Scientist: How does a nanobody grip a surface where charged side chains crowd around a few hydrophobic ones? Covering the greasy atoms is favorable, but burying a charge without a partner is costly. That is the problem at this site on a glycosyltransferase 2-like domain-containing protein.

The target sequence is MFLMDVSVIVCARNEQKYIGNCLKNLSNQTVRPEIIVVDGHSTDKTVKIARKYADKIVEDNKKGIADARNIGWKVAKGDIVAYCDADCMPHKDWVKNILRHMNGNVCVFGPLIPYEGKTKTKIGLKVWGHLFLKASSIFGYPCICTANVAFKKSVLKKHPFRYQILEDFDVGNRIRKVGKVRFYNDLYMPISTRRFKEGFHRLAFKYYLLNYLRLKTGKEMKPYF

The starting nanobody is QVQLQESGGGLVQAGGSLRLSCAASERIDSIDFVGWFRQGPGKEREFAAAILIILDQTYYADSVKGRFTISRDNDKNTVYLQMNSLKPDDTAVYYCAALRGKWYKDSPEPEEYDYWGQGTQVTVSS

Predicted structure:
């Protein structure tokens, strides 16, 4: 009989400024996960820093983010695979809370909260990273984000990531049909606001809305880009 | 504990071929890397070839590229090294090694492998 183990996958390219704090927080989890870095052919100190904390470092194939995320779960030993970005700072119980909530679910996610950044961007992140994500789950079309999500690996084997954009939303929409995808407040993830500048949240909302309308009219999800 | 047993070594004329086998005591898909290393007379052990099992990704030393091919058979728990166009400089004891656990990017260095076979002698005569 095996206990369910968690593998955490961090896809990174040229993240030397952030990845150290992310991986240190993962190494200090109250339930220690397997730590996997999928390197996007970094040319800075990202890999050197990752060697201090990671259990595995693997290069991607330069075939886009879906391929990189699939490499991550393929090399993972855990039955649960979780994703966070290199500029996240997981709180000490993040993995413990994943384990607590995964029973009865195939995917769990939670809010994104800012730990740094400009005031306007922090407000945008708070609105999109909490209010919008929670609402999407309540309305039955969860908008997961690979900055803060965990899956049963068996579900990803059957429904791997695809597309070069909106790959996380696409997987979430497909797997909600075969299992429960749930939002939990205590799965919050502190994250840098640097990637939310200049309308990233507006683009995410636009594509979510367009696909919501397609799904409601019986059409399949479409990757807009 | 992974135990490794090499076979297939022997004497061969220059230009000839040999296939080495490395049988593992456990399922090959539970091992991350399997590598072949060689040690010639009076030389240090050097890398020849390796395979990252789960991704089926292979690595070769420059000195053997195009001549050696590493492969695996999961049903037999065996990794093979097909050696073609052999040269006298290929004369060495060939060792199979396995790594399970932590690994980083490229083919691991010899010091990173946890399990080693006993070696098999390959002699290439001119």
């Amino acid at each position: 009989m095996f206990l369910m183990d968690v593998s955490v996958i961090v896809c990174a390219r040229n993240e030397q400024k952030y990845i150290g704090n992310c991986l240190k927080n993962l190494s200090n989890q109250t339930v220690r996960p397997e730590i996997i870095v999928v390197d996007g052919h970094s040319t800075d100190k990202t890999v050197k820093i990752a060697r201090k904390y990671a259990d595995k470092i693997v290069e991607d194939n330069k075939k886009g983010i879906a391929d990189a995320r699939n490499i991550g779960w393929k090399v993972a030993k855990g039955d649960i695979v979780a994703y966070c970005d290199a500029d996240c700072m997981p709180h000490k119980d993040w993995v413990k809370n994943i384990l607590r909530h995964m029973n009865g679910n195939v995917c769990v996610f939670g809010p994104l909260i800012p730990y740094e950044g400009k005031t306007k961007t922090k407000i945008g992140l708070k609105v999109w990273g909490h209010l919008f994500l929670k609402a999407s789950s309540i309305f039955g079309y969860p908008c997961i984000c690979t900055a803060n999500v965990a899956f049963k690996k068996s579900v990803l084997k059957k429904h791997p990531f695809r597309y070069q954009i909106l790959e996380d939303f696409d997987v979430g929409n497909r797997i909600r049909k075969v299992g429960k995808v749930r939002f939990y407040n205590d799965l919050y993830m502190p994250i840098s606001t640097r990637r939310f500048k200049e309308g990233f949240h507006r683009l995410a909302f636009k594509y979510y809305l367009l696909n919501y309308l397609r799904l409601k009219t019986g059409k399949e999800m479409k990757p807009y880009f | 504990q992974v135990q490794l047993q090499e076979s297939g070594g022997g004497l061969v004329q220059a230009g000839g071929s040999l296939r080495l086998s490395c049988a593992a005591s456990e399922r090959i898909d539970s091992i991350d890397f399997v590598g072949w290393f060689r040690q010639g007379p009076g030389k240090e052990r050097e890398f020849a070839a390796a395979i990252l099992i789960i991704l089926d990704q292979t690595y070769y030393a420059d000195s053997v590229k195009g001549r050696f091919t590493i492969s695996r058979d999961n049903d037999k728990n065996t990794v093979y090294l097909q050696m073609n166009s052999l040269k006298p400089d290929d004369t060495a004891v060939y060792y199979c090694a396995a790594l399970r656990g932590k690994w980083y990017k490229d083919s691991p260095e010899p010091e990173e492998y946890d399990y080693w076979g006993q070696g098999t002698q390959v002699t290439v005569s001119s």

Colleague: Every structure and outcome here is computed, not measured. Numbering is sequential along each chain, with no antibody scheme. The binder's CDR3 hydrogen-bonds, backbone to backbone, with target D55 and I57 at the edge of a strand, while CDR2 meets helical K74 and V75. Each round is compared with the parent sequence, the best design so far.

Scientist: What happens with L55->F/K105->V in the binder?

Colleague: It scores below the parent. Binder L55 rests against target K74 and V75, while binder K105 forms salt bridges with D39 and E59. Valine cannot keep that charge pairing, but the variant has no reliable placement, and neither substitution can be singled out.

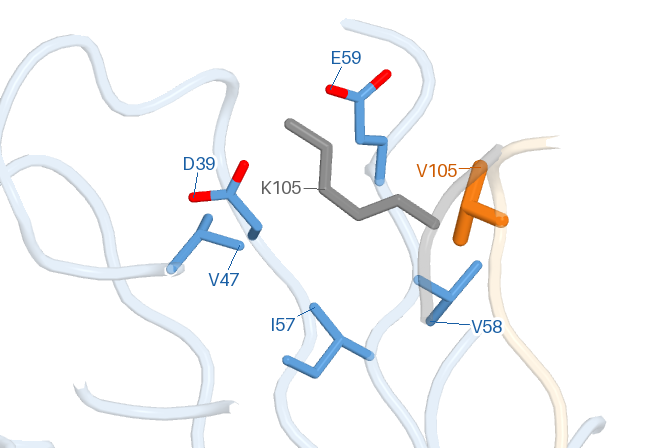
K105->V, laid onto the parent's pose near target D39, V47, I57 and E59, with the old side chain gray, the new one orange and target residues blue. In every panel, a dashed line is a polar contact in that particular model; the discussion ignores those that don't recur across predictions.

Scientist: And Y104->I, in CDR3?

Colleague: Computed binding goes down. The tyrosine lies against target R51 and I57 and hydrogen-bonds to the target's A54 backbone. Isoleucine lacks both ring and hydroxyl, which may be why no dependable pose emerges.

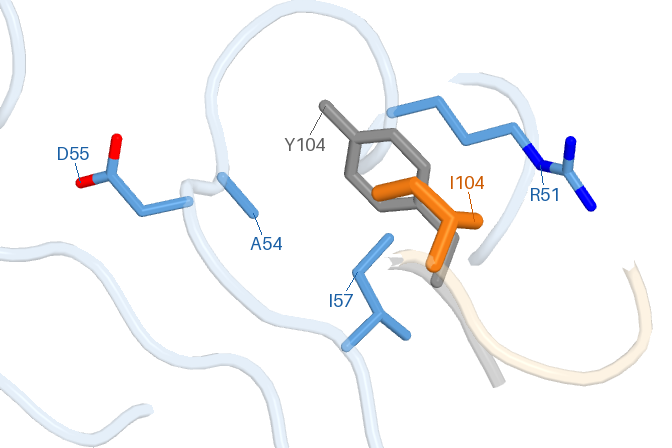
Y104->I with target R51, A54, D55 and I57.

Scientist: How does L55->F/G101->S fare?

Colleague: This pair scores below the parent. Phenylalanine adds bulk where leucine meets target K74 and V75, and serine adds a side chain where glycine only grazes target D55 and K56. With the docking uncertain, either could be responsible.

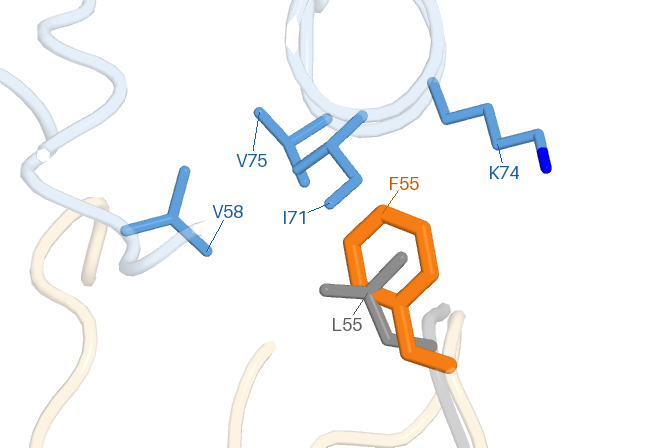
L55->F, laid onto the parent's pose near target V58, I71, K74 and V75.

Scientist: What about G101->H/Y104->F?

Colleague: Predicted binding goes down, with no trustworthy pose. Phenylalanine keeps the ring but cannot make tyrosine's hydrogen bond to target A54. Since histidine replaces the glycine too, this does not establish that the hydroxyl matters.

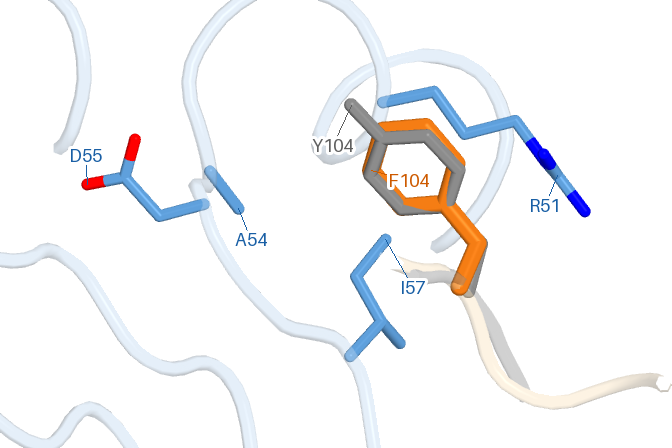
Y104->F beside target R51, A54, D55 and I57.

Scientist: Suppose both CDR3 aromatics change, as W103->F/Y104->E?

Colleague: The variant scores below the parent, and its position on the target is unresolved. The tryptophan covers target K56, I57, V58 and V75, and phenylalanine offers less surface. Glutamate might pair with target R51, but it removes a ring from hydrophobic I57.

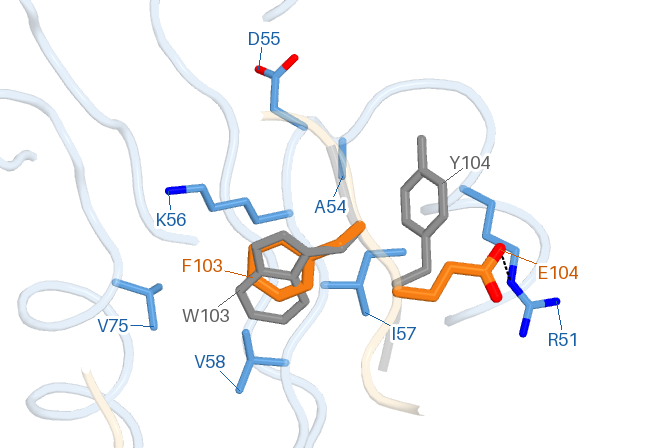
W103->F/Y104->E with target R51, A54, D55, K56, I57, V58 and V75.

Scientist: What does G101->P do alone?

Colleague: Computed binding goes down, and the complex cannot be modelled reliably. The glycine's slight contact with the target explains little. It may instead permit a loop shape that proline's constrained backbone cannot adopt.

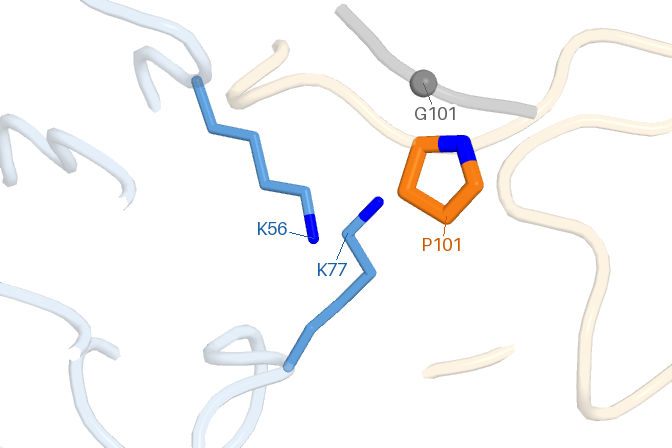
G101->P, laid onto the parent's pose near target K56 and K77.

Scientist: And G101->Q/K102->N?

Colleague: It scores below the parent, without a credible pose. Asparagine shortens and neutralizes the lysine lying against target D55. Every glycine replacement so far accompanies a loss, though only proline appears alone.

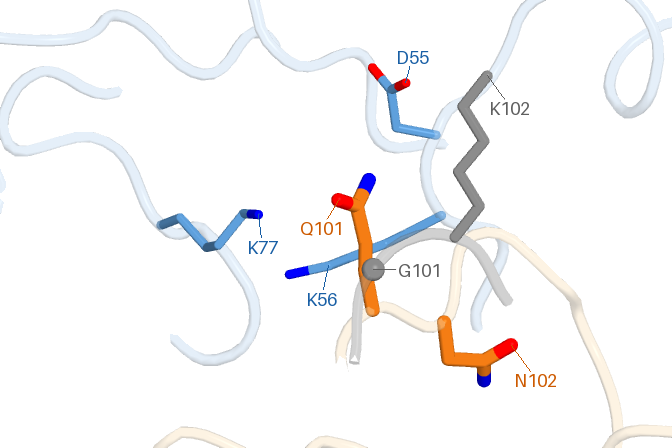
G101->Q/K102->N, laid onto the parent's pose near target D55, K56 and K77.

Scientist: Back in CDR2, what comes of L55->R?

Colleague: Predicted binding goes down. Arginine puts a positive charge where leucine meets target V75 and the positive K74. Repulsion or excess size is plausible, but the placement is too uncertain to tell. The starting design remains the parent.

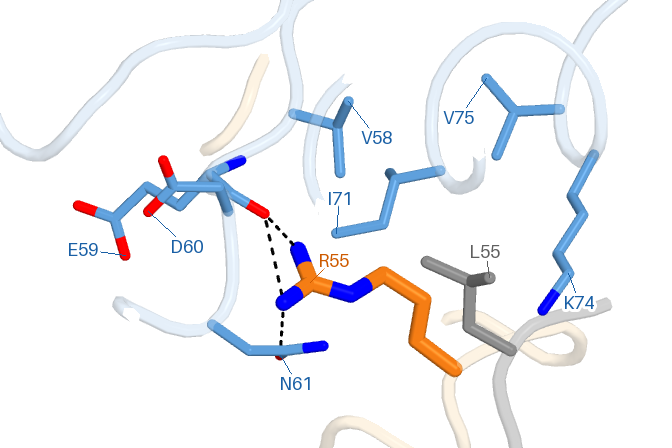
L55->R with target V58, E59, D60, N61, I71, K74 and V75.

Scientist: What about W103->F by itself?

Colleague: It scores above the parent and is carried forward. Phenylalanine retains the backbone hydrogen bonds to target D55 and I57 and still touches K56 and V58, though its packing against I57 and V75 lapses. Binder Q57 gains a hydrogen bond to target N61, so the smaller ring may let the nanobody settle differently. This also points to Y104->E as the likely problem in the earlier pair.

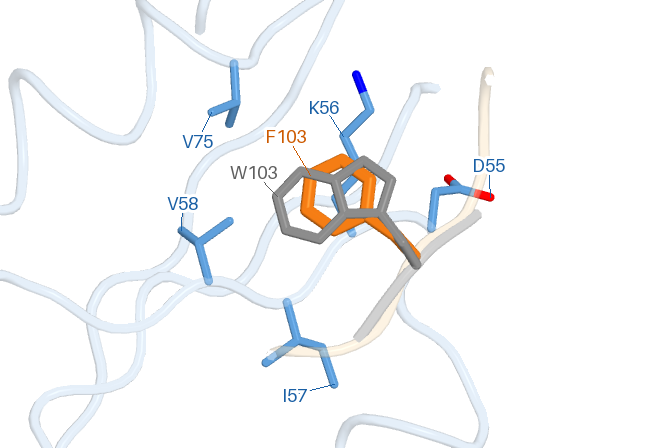
W103->F among target D55, K56, I57, V58 and V75.

Scientist: How does Q57->R in CDR2 compare with that parent?

Colleague: Computed binding goes up, and the arginine stays. It keeps the hydrogen bond to target N61 and adds one to the backbone of E59. Its length and multiple donors probably suit this acidic stretch.

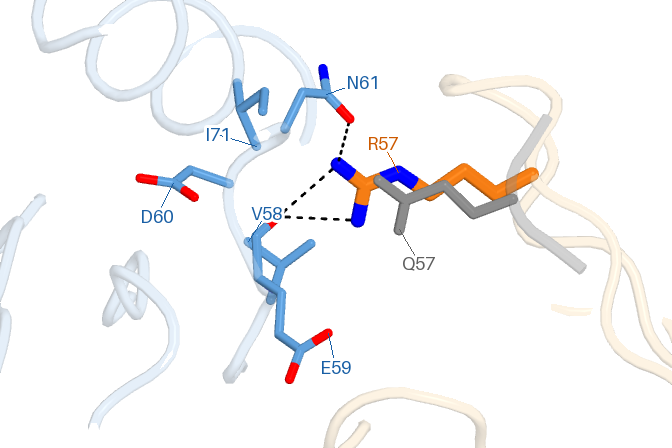
Q57->R beside target V58, E59, D60, N61 and I71.

Scientist: And I54->A/K105->I?

Colleague: The pair scores above the parent and replaces it. Binder A54 keeps the contact with target V75 but lets go of K74, while neighboring L55 now reaches target I71. At binder position 105, isoleucine gives up the remaining salt bridge, to E59, keeps the backbone bond to I57, and nestles against V47, I57 and E59. Hydrophobic cover may be worth more here than an exposed ion pair, although the substitutions share the credit. The earlier valine came with L55->F, so it is no clean comparison.

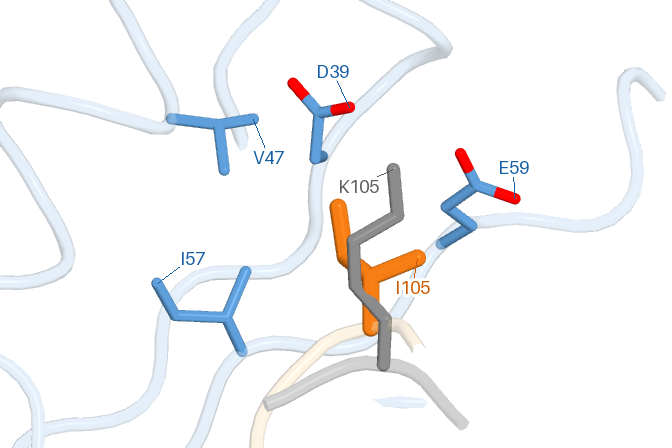
K105->I with target D39, V47, I57 and E59.

Scientist: What if the binder reverts with R57->Q?

Colleague: Predicted binding goes down, so arginine remains. Glutamine holds neither the bond to target E59 nor the one to N61, and binder F103 loses a contact it has regained with target V75. The arginine apparently helps steady the interface beyond its own position.

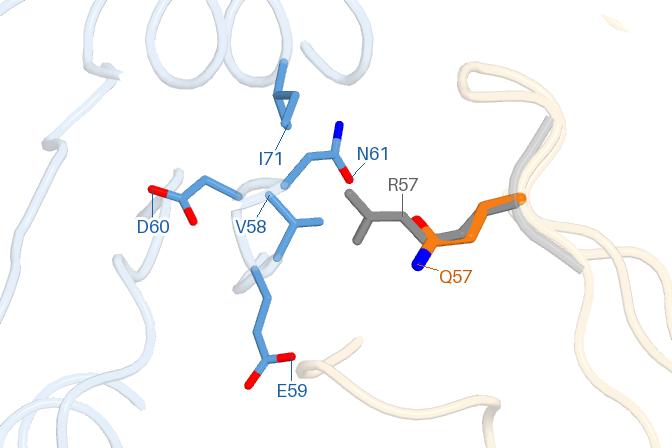
R57->Q near target V58, E59, D60, N61 and I71.

Scientist: How about L55->I/D106->G?

Colleague: This scores above the parent, and both substitutions are kept. The contacts do not explain why: isoleucine touches only target K74, where leucine also reaches I71 and V75, and neither residue at binder position 106 makes lasting contact. In the starting design, D106 sits near target E59, so removing its negative charge might help, as might a more flexible loop.

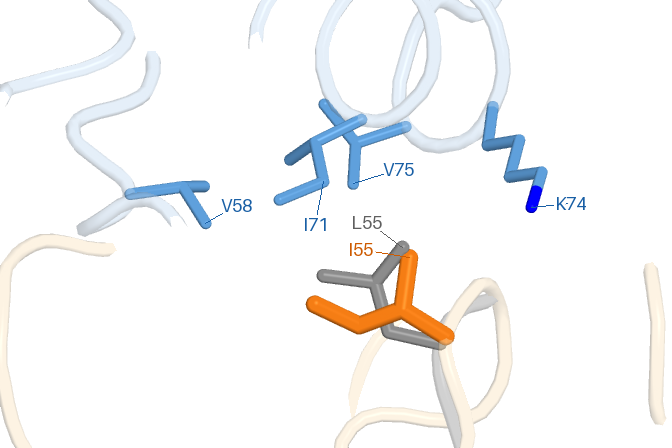
L55->I beside target V58, I71, K74 and V75.

Scientist: What follows from F103->M/I105->R?

Colleague: Computed binding goes down sharply. Methionine keeps the same partners as phenylalanine. Arginine forms salt bridges with target D39 and E59 and retains the backbone bond to I57, but no longer packs against that residue. Lost hydrophobic cover, the cost of stripping water from charges, or a floppier side chain at 103 could each contribute. Added salt bridges do not guarantee a better design.

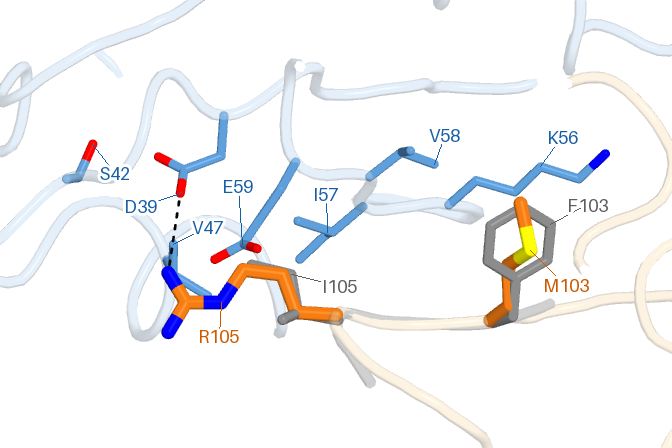
F103->M/I105->R with target D39, S42, V47, K56, I57, V58 and E59.

Scientist: And S30->D/A54->Q in the binder?

Colleague: It scores about level with the parent, which stays. Position 30, in CDR1, has no stable contact either way. Glutamine touches target K74 as well as V75, but the pair brings no clear benefit.

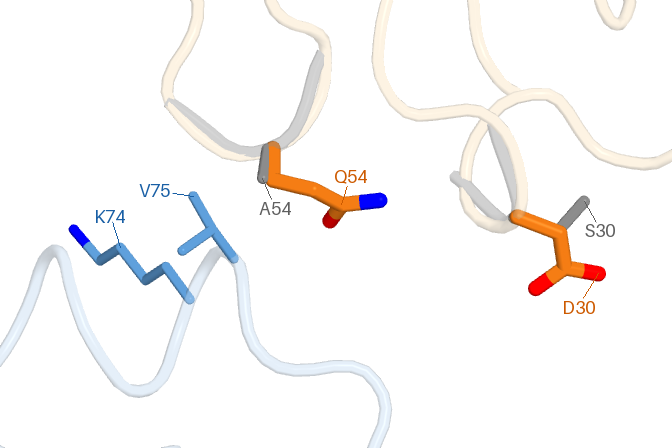
S30->D/A54->Q with target K74 and V75.

Scientist: Which design comes out best overall?

Colleague: The one carrying I54->A/L55->I/Q57->R/W103->F/K105->I/D106->G. It scores far above the start, and its interface is predicted with confidence.

Its sequence is QVQLQESGGGLVQAGGSLRLSCAASERIDSIDFVGWFRQGPGKEREFAAAILIAIDRTYYADSVKGRFTISRDNDKNTVYLQMNSLKPDDTAVYYCAALRGKFYIGSPEPEEYDYWGQGTQVTVSS

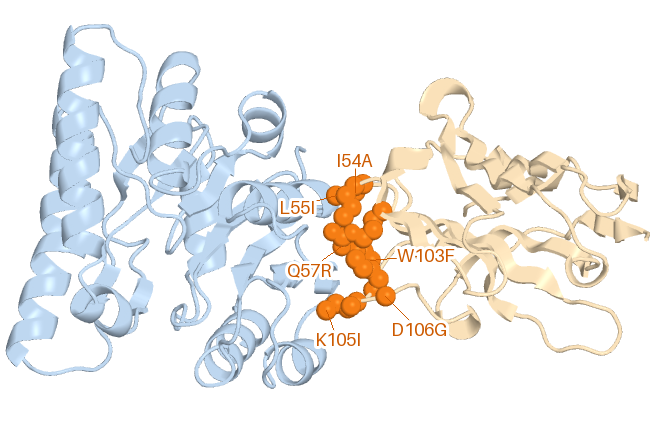
The final complex, with the target pale blue, the binder pale orange and side chains that differ from the start as orange spheres.

Scientist: So what does this target want from a binder?

Colleague: The predictions favor a CDR3 that pairs its backbone with target D55 and I57 through binder positions 103 and 105. They favor phenylalanine at 103, against target K56 and V75, and tyrosine at 104, against R51 and I57. Hydrophobic isoleucine at 105 covers V47 and I57, though its support comes from paired substitutions.

Around that core, binder R57 supplies hydrogen bonds to the target's E59 backbone and N61, while binder D32 and K102 form salt bridges with target K56 and D55, respectively. Modest aliphatic side chains at binder positions 54 and 55 suit the target's helix, with 54 appearing tolerant.

The predictions argue against replacing binder G101 or Y104, putting arginine or perhaps a bulky ring at binder position 55, and giving up the phenylalanine and isoleucine of CDR3 together, even when salt bridges are gained.